Scientist: The target is the bacterial septation protein SpoVG: MQIRVKIHKVFQNTGAMKAVASVTVDEAFAIHGVKLIETNAGRFASMPNEIRKDKDGNEVHRDVCHPVSSSARKEFEDALFAAYDEVVAVKAE

The starting nanobody, numbered sequentially like the target, is: EVQLVESGGGLVQAGDSLRLSCTASGRTVSNYFVAWFRQAPGKEREFVSVIHGRFGATDYADSVRGRFSISADSAKNTVYLQMNSLKPEDTAVYYCAVLLDDNDYDYISDEEYKHWGQGTQVTVSS

Folding the sequences together gives this model.
């Protein structure tokens, strides 16, 4: 699986959202609105999502896409993390 | 279905502080980017600051970085803009706006926002 990442925003704050990115898969499909989230438990990719109200009026998040295997998720996330780390390393210089 | 109401504006002197509030109804605003914009007389509306309450992301226009601080209180469905070291050039109507498409990251562009408060006037005399 070929993964290309473009970092659109980098947040320099104490919050969990570190970046917003677009991810292109196999030079054929672009996924926008991917967020890099980092907590004390580690880093993960938050997928683009739809926020809808349930029957009780509570807002719930539903991913509009996601990697369908653990190996696909790892490839996706590793590419995202590497792109972010590269951007942050350049800005620190 | 979302409504935004700004408050906290007023007349102050240079060097003073003010805290603006943006209280929302109809949506839980911590799920979205919520931004402050301002418009001075005869000028275009410009980005001031943004917060994503759920994940704690913030950003600021360069003209206010270090002086203004954005925060959120999810329990009150309210976003705050703490404005310190105010200058006459900060005089403007301040608007809050919410970006209901959480996949949209172009939060600096006022064209991306379809839901706005009515604004609150801030006047800084020298």
């Amino acid at each position: 699986m070929q993964i290309r990442v473009k970092i659109h925003k980098v947040f320099q704050n104490t919050g969990a959202m570190k970046a917003v990115a677009s991810v292109t898969v196999d030079e054929a499909f672009a996924i926008h609105g991917v967020k890099l989230i980092e907590t004390n438990a580690g880093r993960f990719a938050s997928m683009p999502n739809e926020i809808r109200k349930d029957k009780d009026g509570n807002e719930v998040h539903r991913d509009v896409c996601h990697p369908v295997s653990s190996s696909a998720r790892k490839e996706f996330e590793d590419a995202l993390f590497a792109a972010y780390d590269e951007v942050v390393a350049v800005k620190a210089e | 279905e979302v409504q935004l109401v700004e408050s906290g504006g007023g007349l102050v002197q240079a060097g003073d502080s003010l805290r603006l509030s943006c209280t929302a109804s109809g949506r839980t605003v911590s799920n979205y980017f919520v931004a402050w914009f301002r418009q001075a007389p005869g000028k275009e509306r410009e980005f001031v600051s943004v917060i994503h309450g759920r994940f704690g992301a913030t950003d600021y226009a360069d003209s206010v970085r270090g002086r203004f601080s954005i925060s959120a209180d999810s329990a009150k469905n309210t976003v705050y803009l703490q404005m310190n070291s105010l200058k006459p050039e900060d005089t403007a109507v301040y608007y809050c706006a919410v970006l209901l498409d959480d996949n949209d990251y172009d939060y600096i562009s006022d064209e991306e926002y379809k839901h706005w408060g009515q604004g609150t006037q801030v006047t800084v005399s020298s």

All structures and outcomes here are computed predictions, not measurements.

Is the binder worse after R54T+N103Y?

Colleague: Yes, it is predicted to bind far worse. In the parent sequence, CDR2's R54 hydrogen-bonds to and lies against target H61, while CDR3's N103 meets target P48 and bonds to the N49 backbone. Threonine may be too short and tyrosine too bulky, but no reliable pose emerges to show this.

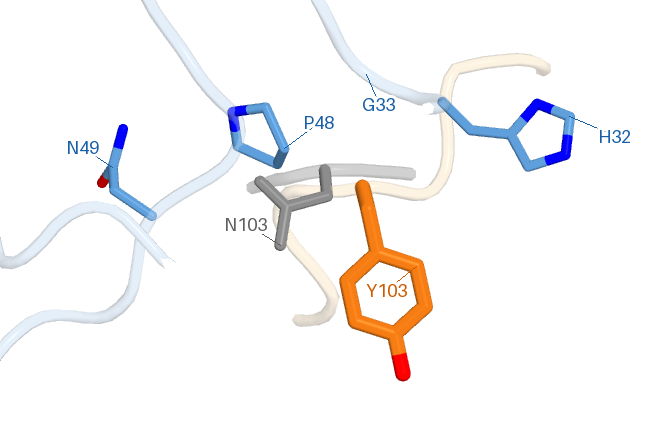
N103Y near target P48 and N49, with the old side chain gray, the new one orange and target residues blue. Each close-up shows one of several predicted models, with close polar atoms joined by dashes; the discussion ignores those that don't recur across predictions.

Scientist: Would Y32S+R54G loosen its grip?

Colleague: Yes, the predicted grip is much looser, and the pose is uncertain. CDR1's Y32 normally rests on target I51 and hydrogen-bonds to E59. Serine keeps a hydroxyl without the ring's reach, and glycine leaves no side chain for target H61.

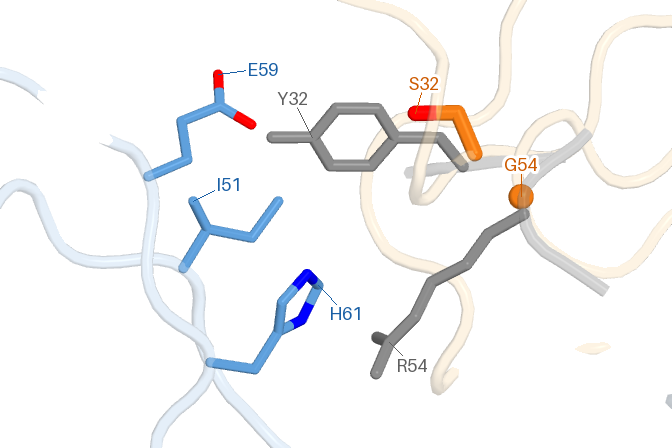
Y32S+R54G near target I51, E59 and H61.

Scientist: How does R54V+F55S compare with the parent sequence?

Colleague: Its modelled binding is far worse, with no dependable placement. CDR2's F55 pairs its backbone with target A16 and M17, and its ring contacts M17, K35 and I37. Serine probably leaves that largely greasy patch uncovered, while valine's side chain cannot hydrogen-bond to target H61.

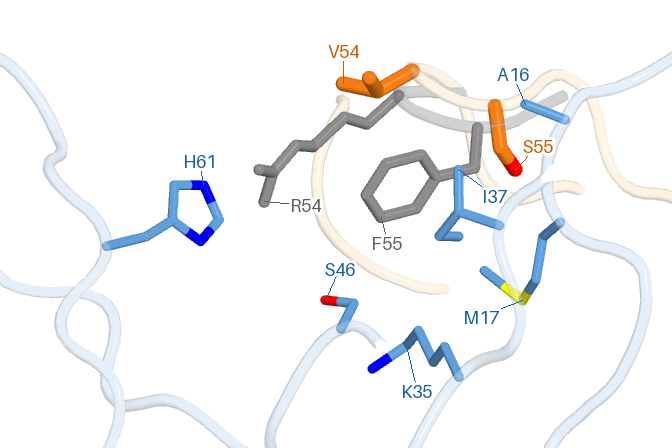
R54V+F55S laid onto the parent pose, near target M17, I37 and H61.

Scientist: Does N31R+Y107E reduce affinity?

Colleague: Yes, predicted affinity falls sharply. CDR1's N31 hydrogen-bonds to target E59 and H61, and CDR3's Y107 lies against target K9 and F11. The new charges look complementary to E59 and K9, but fit may matter more, and the mutant has no trustworthy pose.

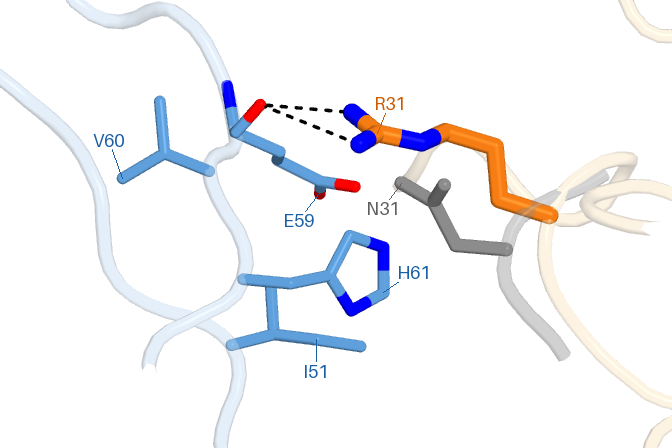
N31R near target I51, E59 and H61.

Scientist: Tell me if N31D+F55N compromises binding.

Colleague: It does, severely, in the prediction, and the pose is unresolved. Aspartate at binder position 31 loses the amide's hydrogen-bond donor and could repel target E59. Asparagine at 55 offers little to the nonpolar M17 and I37 of the target.

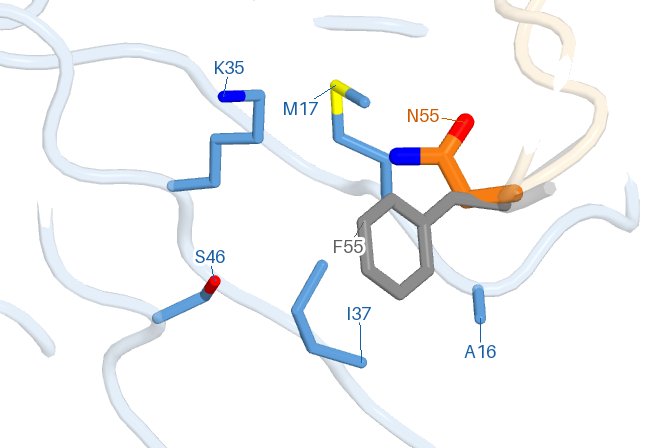
F55N laid onto the parent pose, near target A16, M17 and I37.

Scientist: Is F55Y+I108L an improvement?

Colleague: No, it is a predicted step backward. Binder Y55 keeps the backbone pairing and the contacts with target M17 and I37, trading K35 for A16. In CDR3, either residue at 108 only grazes target K9. These small differences don't clearly explain the loss.

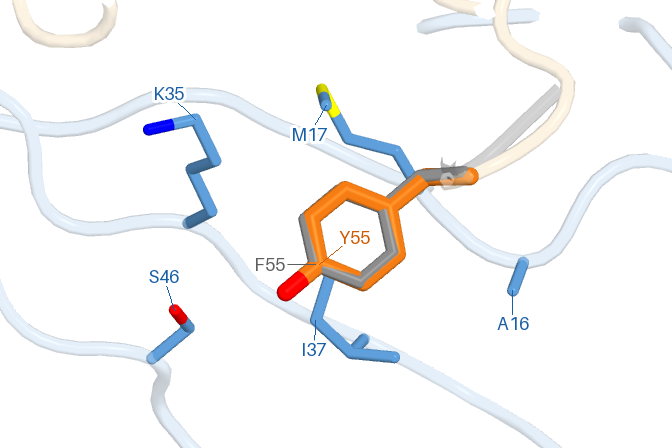
F55Y near target A16, M17, K35 and I37.

Scientist: Does N31L+I108Q make a worse binder?

Colleague: Yes, it is expected to bind worse. Binder L31 settles against target I51 and E59 but loses both of asparagine's hydrogen bonds, and Q108 makes no lasting contact. Binder R27 gains a salt bridge to target E59, while G26 loses its bond to target K53. Nonpolar contact at 31 seems a poor substitute for the amide.

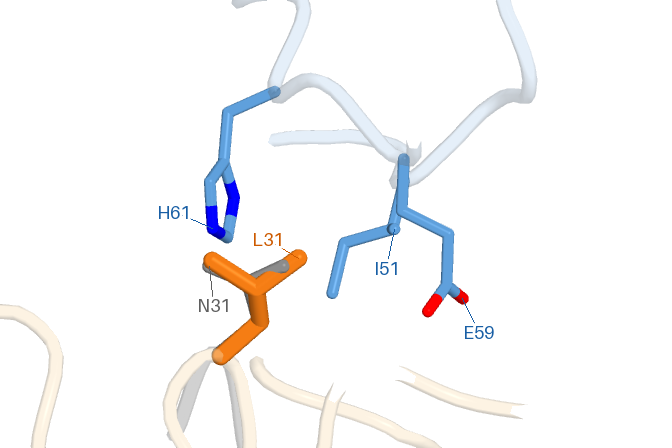
N31L near target I51, E59 and H61.

Scientist: Would a Y32E+H52L mutant lose grip?

Colleague: Yes, its computed grip loosens greatly, leaving no credible pose. Glutamate replaces the binder's ring on target I51 and may repel E59. Leucine also replaces CDR2's H52, which leans on target M17, so either could be responsible.

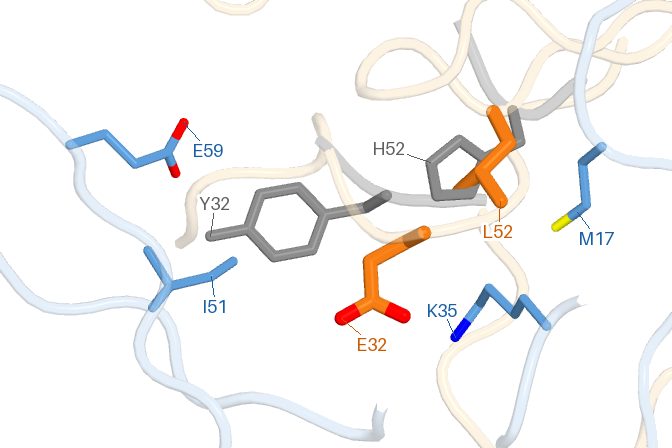
Y32E+H52L near target M17, I51 and E59.

Scientist: Following G26T+Y32N, how does binding compare?

Colleague: It is predicted to be far weaker, again without a settled pose. CDR1's G26 bonds to target K53 through its backbone, which threonine might constrain. Asparagine at 32 is polar but probably too short to serve both target I51 and E59.

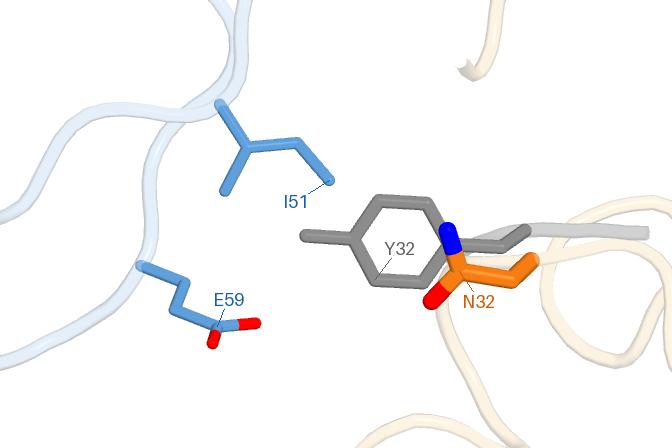
Y32N near target I51 and E59.

Scientist: Does affinity drop with F55Y+Y107R?

Colleague: Yes, modelled affinity drops steeply and the pose becomes uncertain. F55Y cost less when paired with I108L, which casts suspicion on arginine at 107. It removes the ring against target F11 and brings a positive charge near target K9.

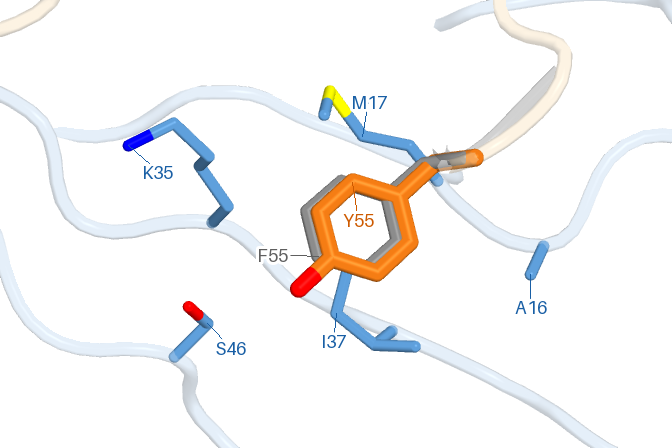
F55Y near target A16, M17 and I37.

Scientist: Is binding compromised by T58L+Y107E?

Colleague: Yes, heavily, according to the prediction, with no reliable pose. CDR2's T58 only brushes target F11 and N13, making Y107E the likelier culprit. Both charges have now fared badly at 107, suggesting that target K9 and F11 prefer a ring.

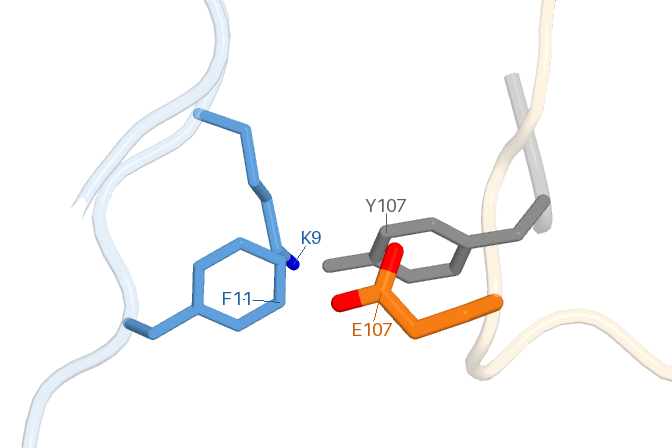
Y107E near target K9 and F11.

Scientist: Does F55W+G56D improve on the parent sequence?

Colleague: Yes, it is a predicted improvement and becomes the parent sequence. Binder W55 keeps the backbone pairing and covers target A16, M17 and I37. Where G56 hardly reached the target, D56 contacts G15 and makes a backbone hydrogen bond with N13. Binder D102 also gains a bond to target N49. The larger ring and the added loop contact may both help.

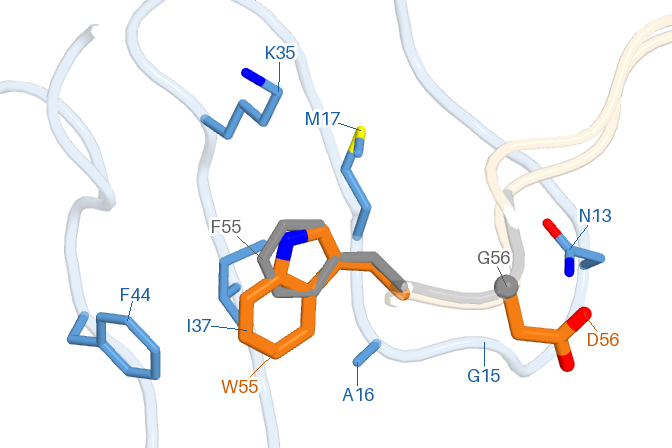
F55W+G56D near target N13, G15, A16, M17 and I37.

Scientist: Is the binder worse with A57V+N103I?

Colleague: Yes, far worse in the prediction, and it cannot be placed reliably. CDR2's A57 nestles against target F11 and M17, where valine may be crowded. Isoleucine removes the polar side chain at 103, beside the target's N49 backbone.

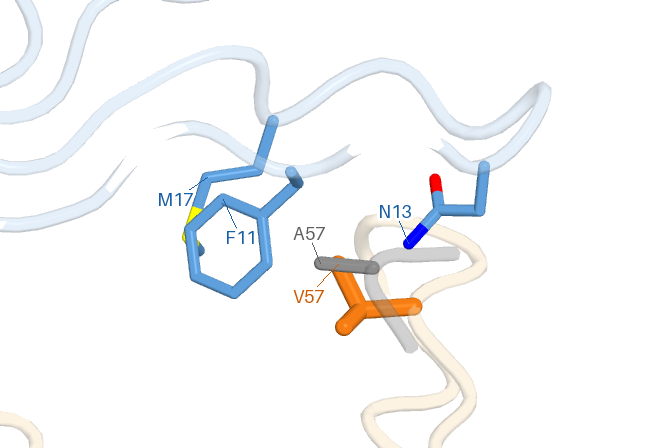
A57V near target F11, N13 and M17.

Scientist: Would R27L+N103D weaken the grip?

Colleague: Yes, the expected grip is much weaker. Leucine removes CDR1's positive charge near target K53 but scarcely reaches E59. Binder D103 merely skims target H32, G33 and P48, without the bond to N49, and neighbouring D102 loses its hold on target N49 and I51. Asparagine can donate a hydrogen bond where aspartate cannot, which may matter here.

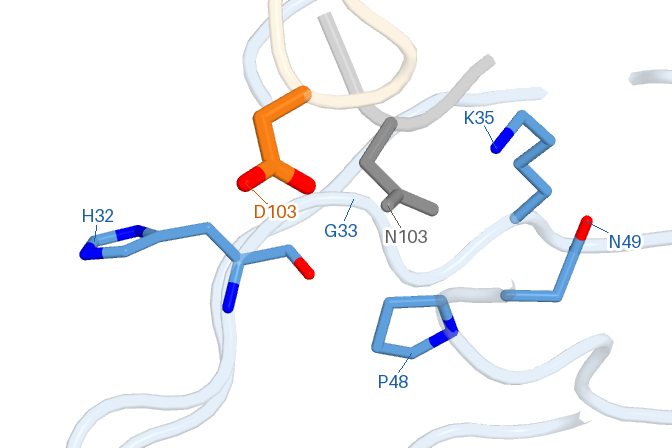
N103D near target H32, G33, P48 and N49.

Scientist: How does T28V+F33V compare?

Colleague: Its predicted binding is far worse. In CDR1, V28 loses threonine's backbone hydrogen bond with target E59, and V33 no longer reaches target F11 and M17 as the ring did. Binder W55 gains contact with target F44 but loses its backbone bond to M17. F33 may help seat CDR2 on that patch.

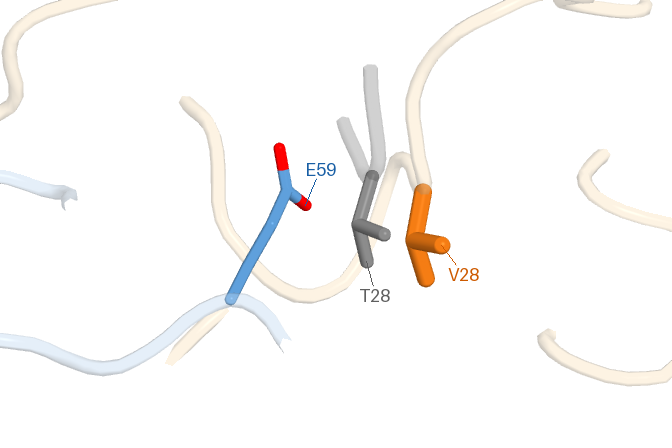
T28V near target E59.

Scientist: Does Y32L+Y105E lower affinity?

Colleague: Yes, computed affinity is much lower. Binder L32 hardly touches target I51 and loses the bond to E59, while binder T28 and N31 each lose a hydrogen bond. CDR3's E105 keeps tyrosine's contacts with target H8 and V20, exchanging a bond to H8 for bonds to H32 and the G33 backbone. Those apparently cannot offset the losses.

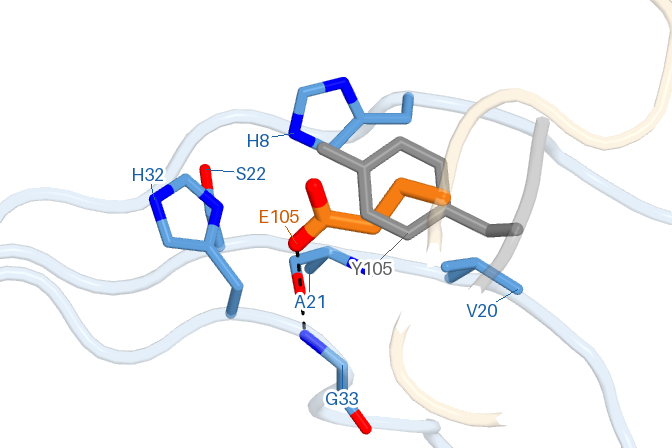
Y105E near target H8, V20, H32 and G33.

Scientist: Tell me whether D102T+Y107F compromises binding.

Colleague: It doesn't; predicted binding strengthens, and this becomes the parent sequence. Binder T102 gives up aspartate's salt bridge to target K35 and its contacts with N49 and I51, only brushing H32. F107 keeps target K9 and F11 and adds V20, which plausibly suits a ring without a hydroxyl. The pose shifts too: binder N31 bonds to target N49 instead of E59, and binder D59 meets target K9. The gain may come from this overall reseating.

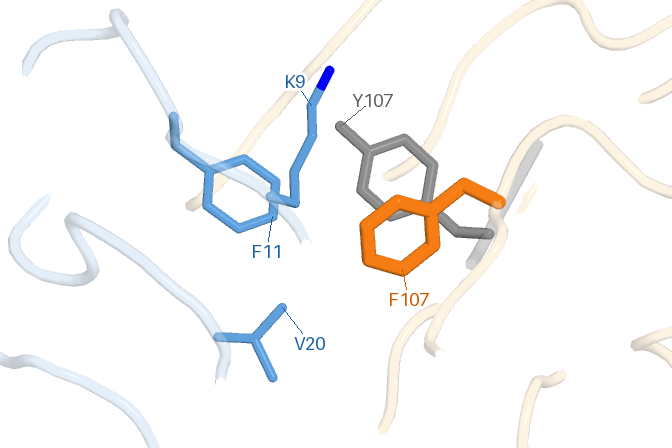
Y107F near target K9, F11 and V20, with the old binder laid onto the new pose.

Scientist: Is W55Y+F107Y an improvement?

Colleague: No, the prediction puts it a step behind. Binder Y55 keeps much of tryptophan's contact with target A16, M17 and I37, but Y107 loses target V20. The pose moves, and binder R54 no longer lies against target H61. That fits a preference for phenylalanine at 107, though both replacements may contribute.

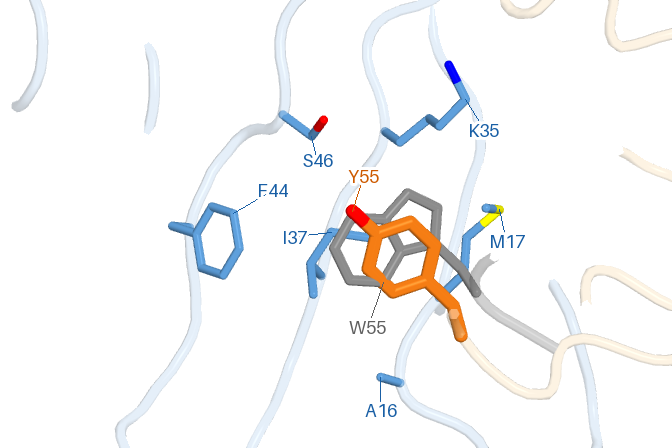
W55Y near target A16, M17 and I37.

Scientist: Does Y105I+F107L leave the binder worse off?

Colleague: Yes, it is predicted to bind worse. Binder I105 keeps target H8 and V20 but loses G33, and L107 retains only F11. As the pose shifts, binder N31 trades its bonds to target N49 and H61 for E59. Branched side chains seem to cover these strands less well than rings.

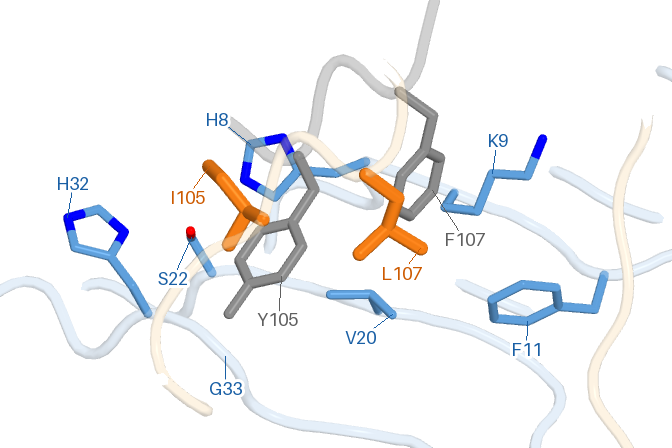
Y105I+F107L near target H8, K9, F11, V20 and G33.

Scientist: Which design is best overall?

Colleague: The one carrying F55W+G56D+D102T+Y107F, which has a confidently modelled interface and is predicted to bind far better than the start: EVQLVESGGGLVQAGDSLRLSCTASGRTVSNYFVAWFRQAPGKEREFVSVIHGRWDATDYADSVRGRFSISADSAKNTVYLQMNSLKPEDTAVYYCAVLLDTNDYDFISDEEYKHWGQGTQVTVSS

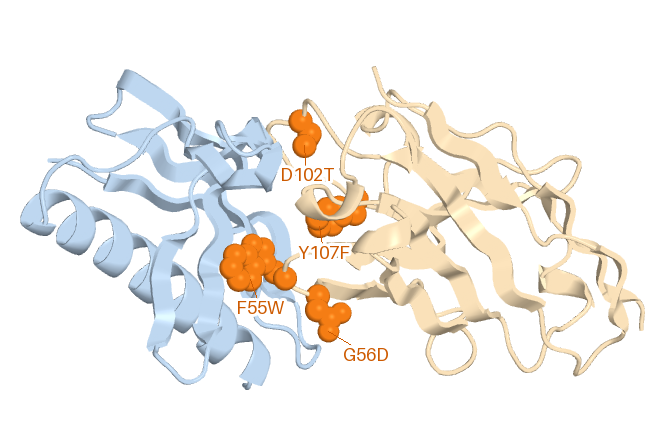
The final complex, with the target pale blue, the binder pale orange and side chains that differ from the start as orange spheres.

Scientist: What does this target want from a binder?

Colleague: The predictions favor aromatic cover of its nonpolar patches: binder W55 on target M17 and I37, F33 on F11 and M17, Y105 on H8 and V20, and F107 on K9, F11 and V20. Binder H52 and a small A57 complete the cover of target M17.

Around these they favor well-placed polar groups: binder N31 and R54 at target H61, T28 at target E59, and D59 at target K9. Backbone hydrogen bonds join binder W55 and D56 to target A16 and N13, and binder N103 and D104 to target H8. The salt bridge from binder position 102 appears dispensable.

They disfavor charge at binder position 107, small polar residues at 55, and losing N31, R54 or N103. Mutants replacing Y32 also fare badly, although it is not among the final contacts. Since all replacements come in pairs, these single-position preferences remain inferences.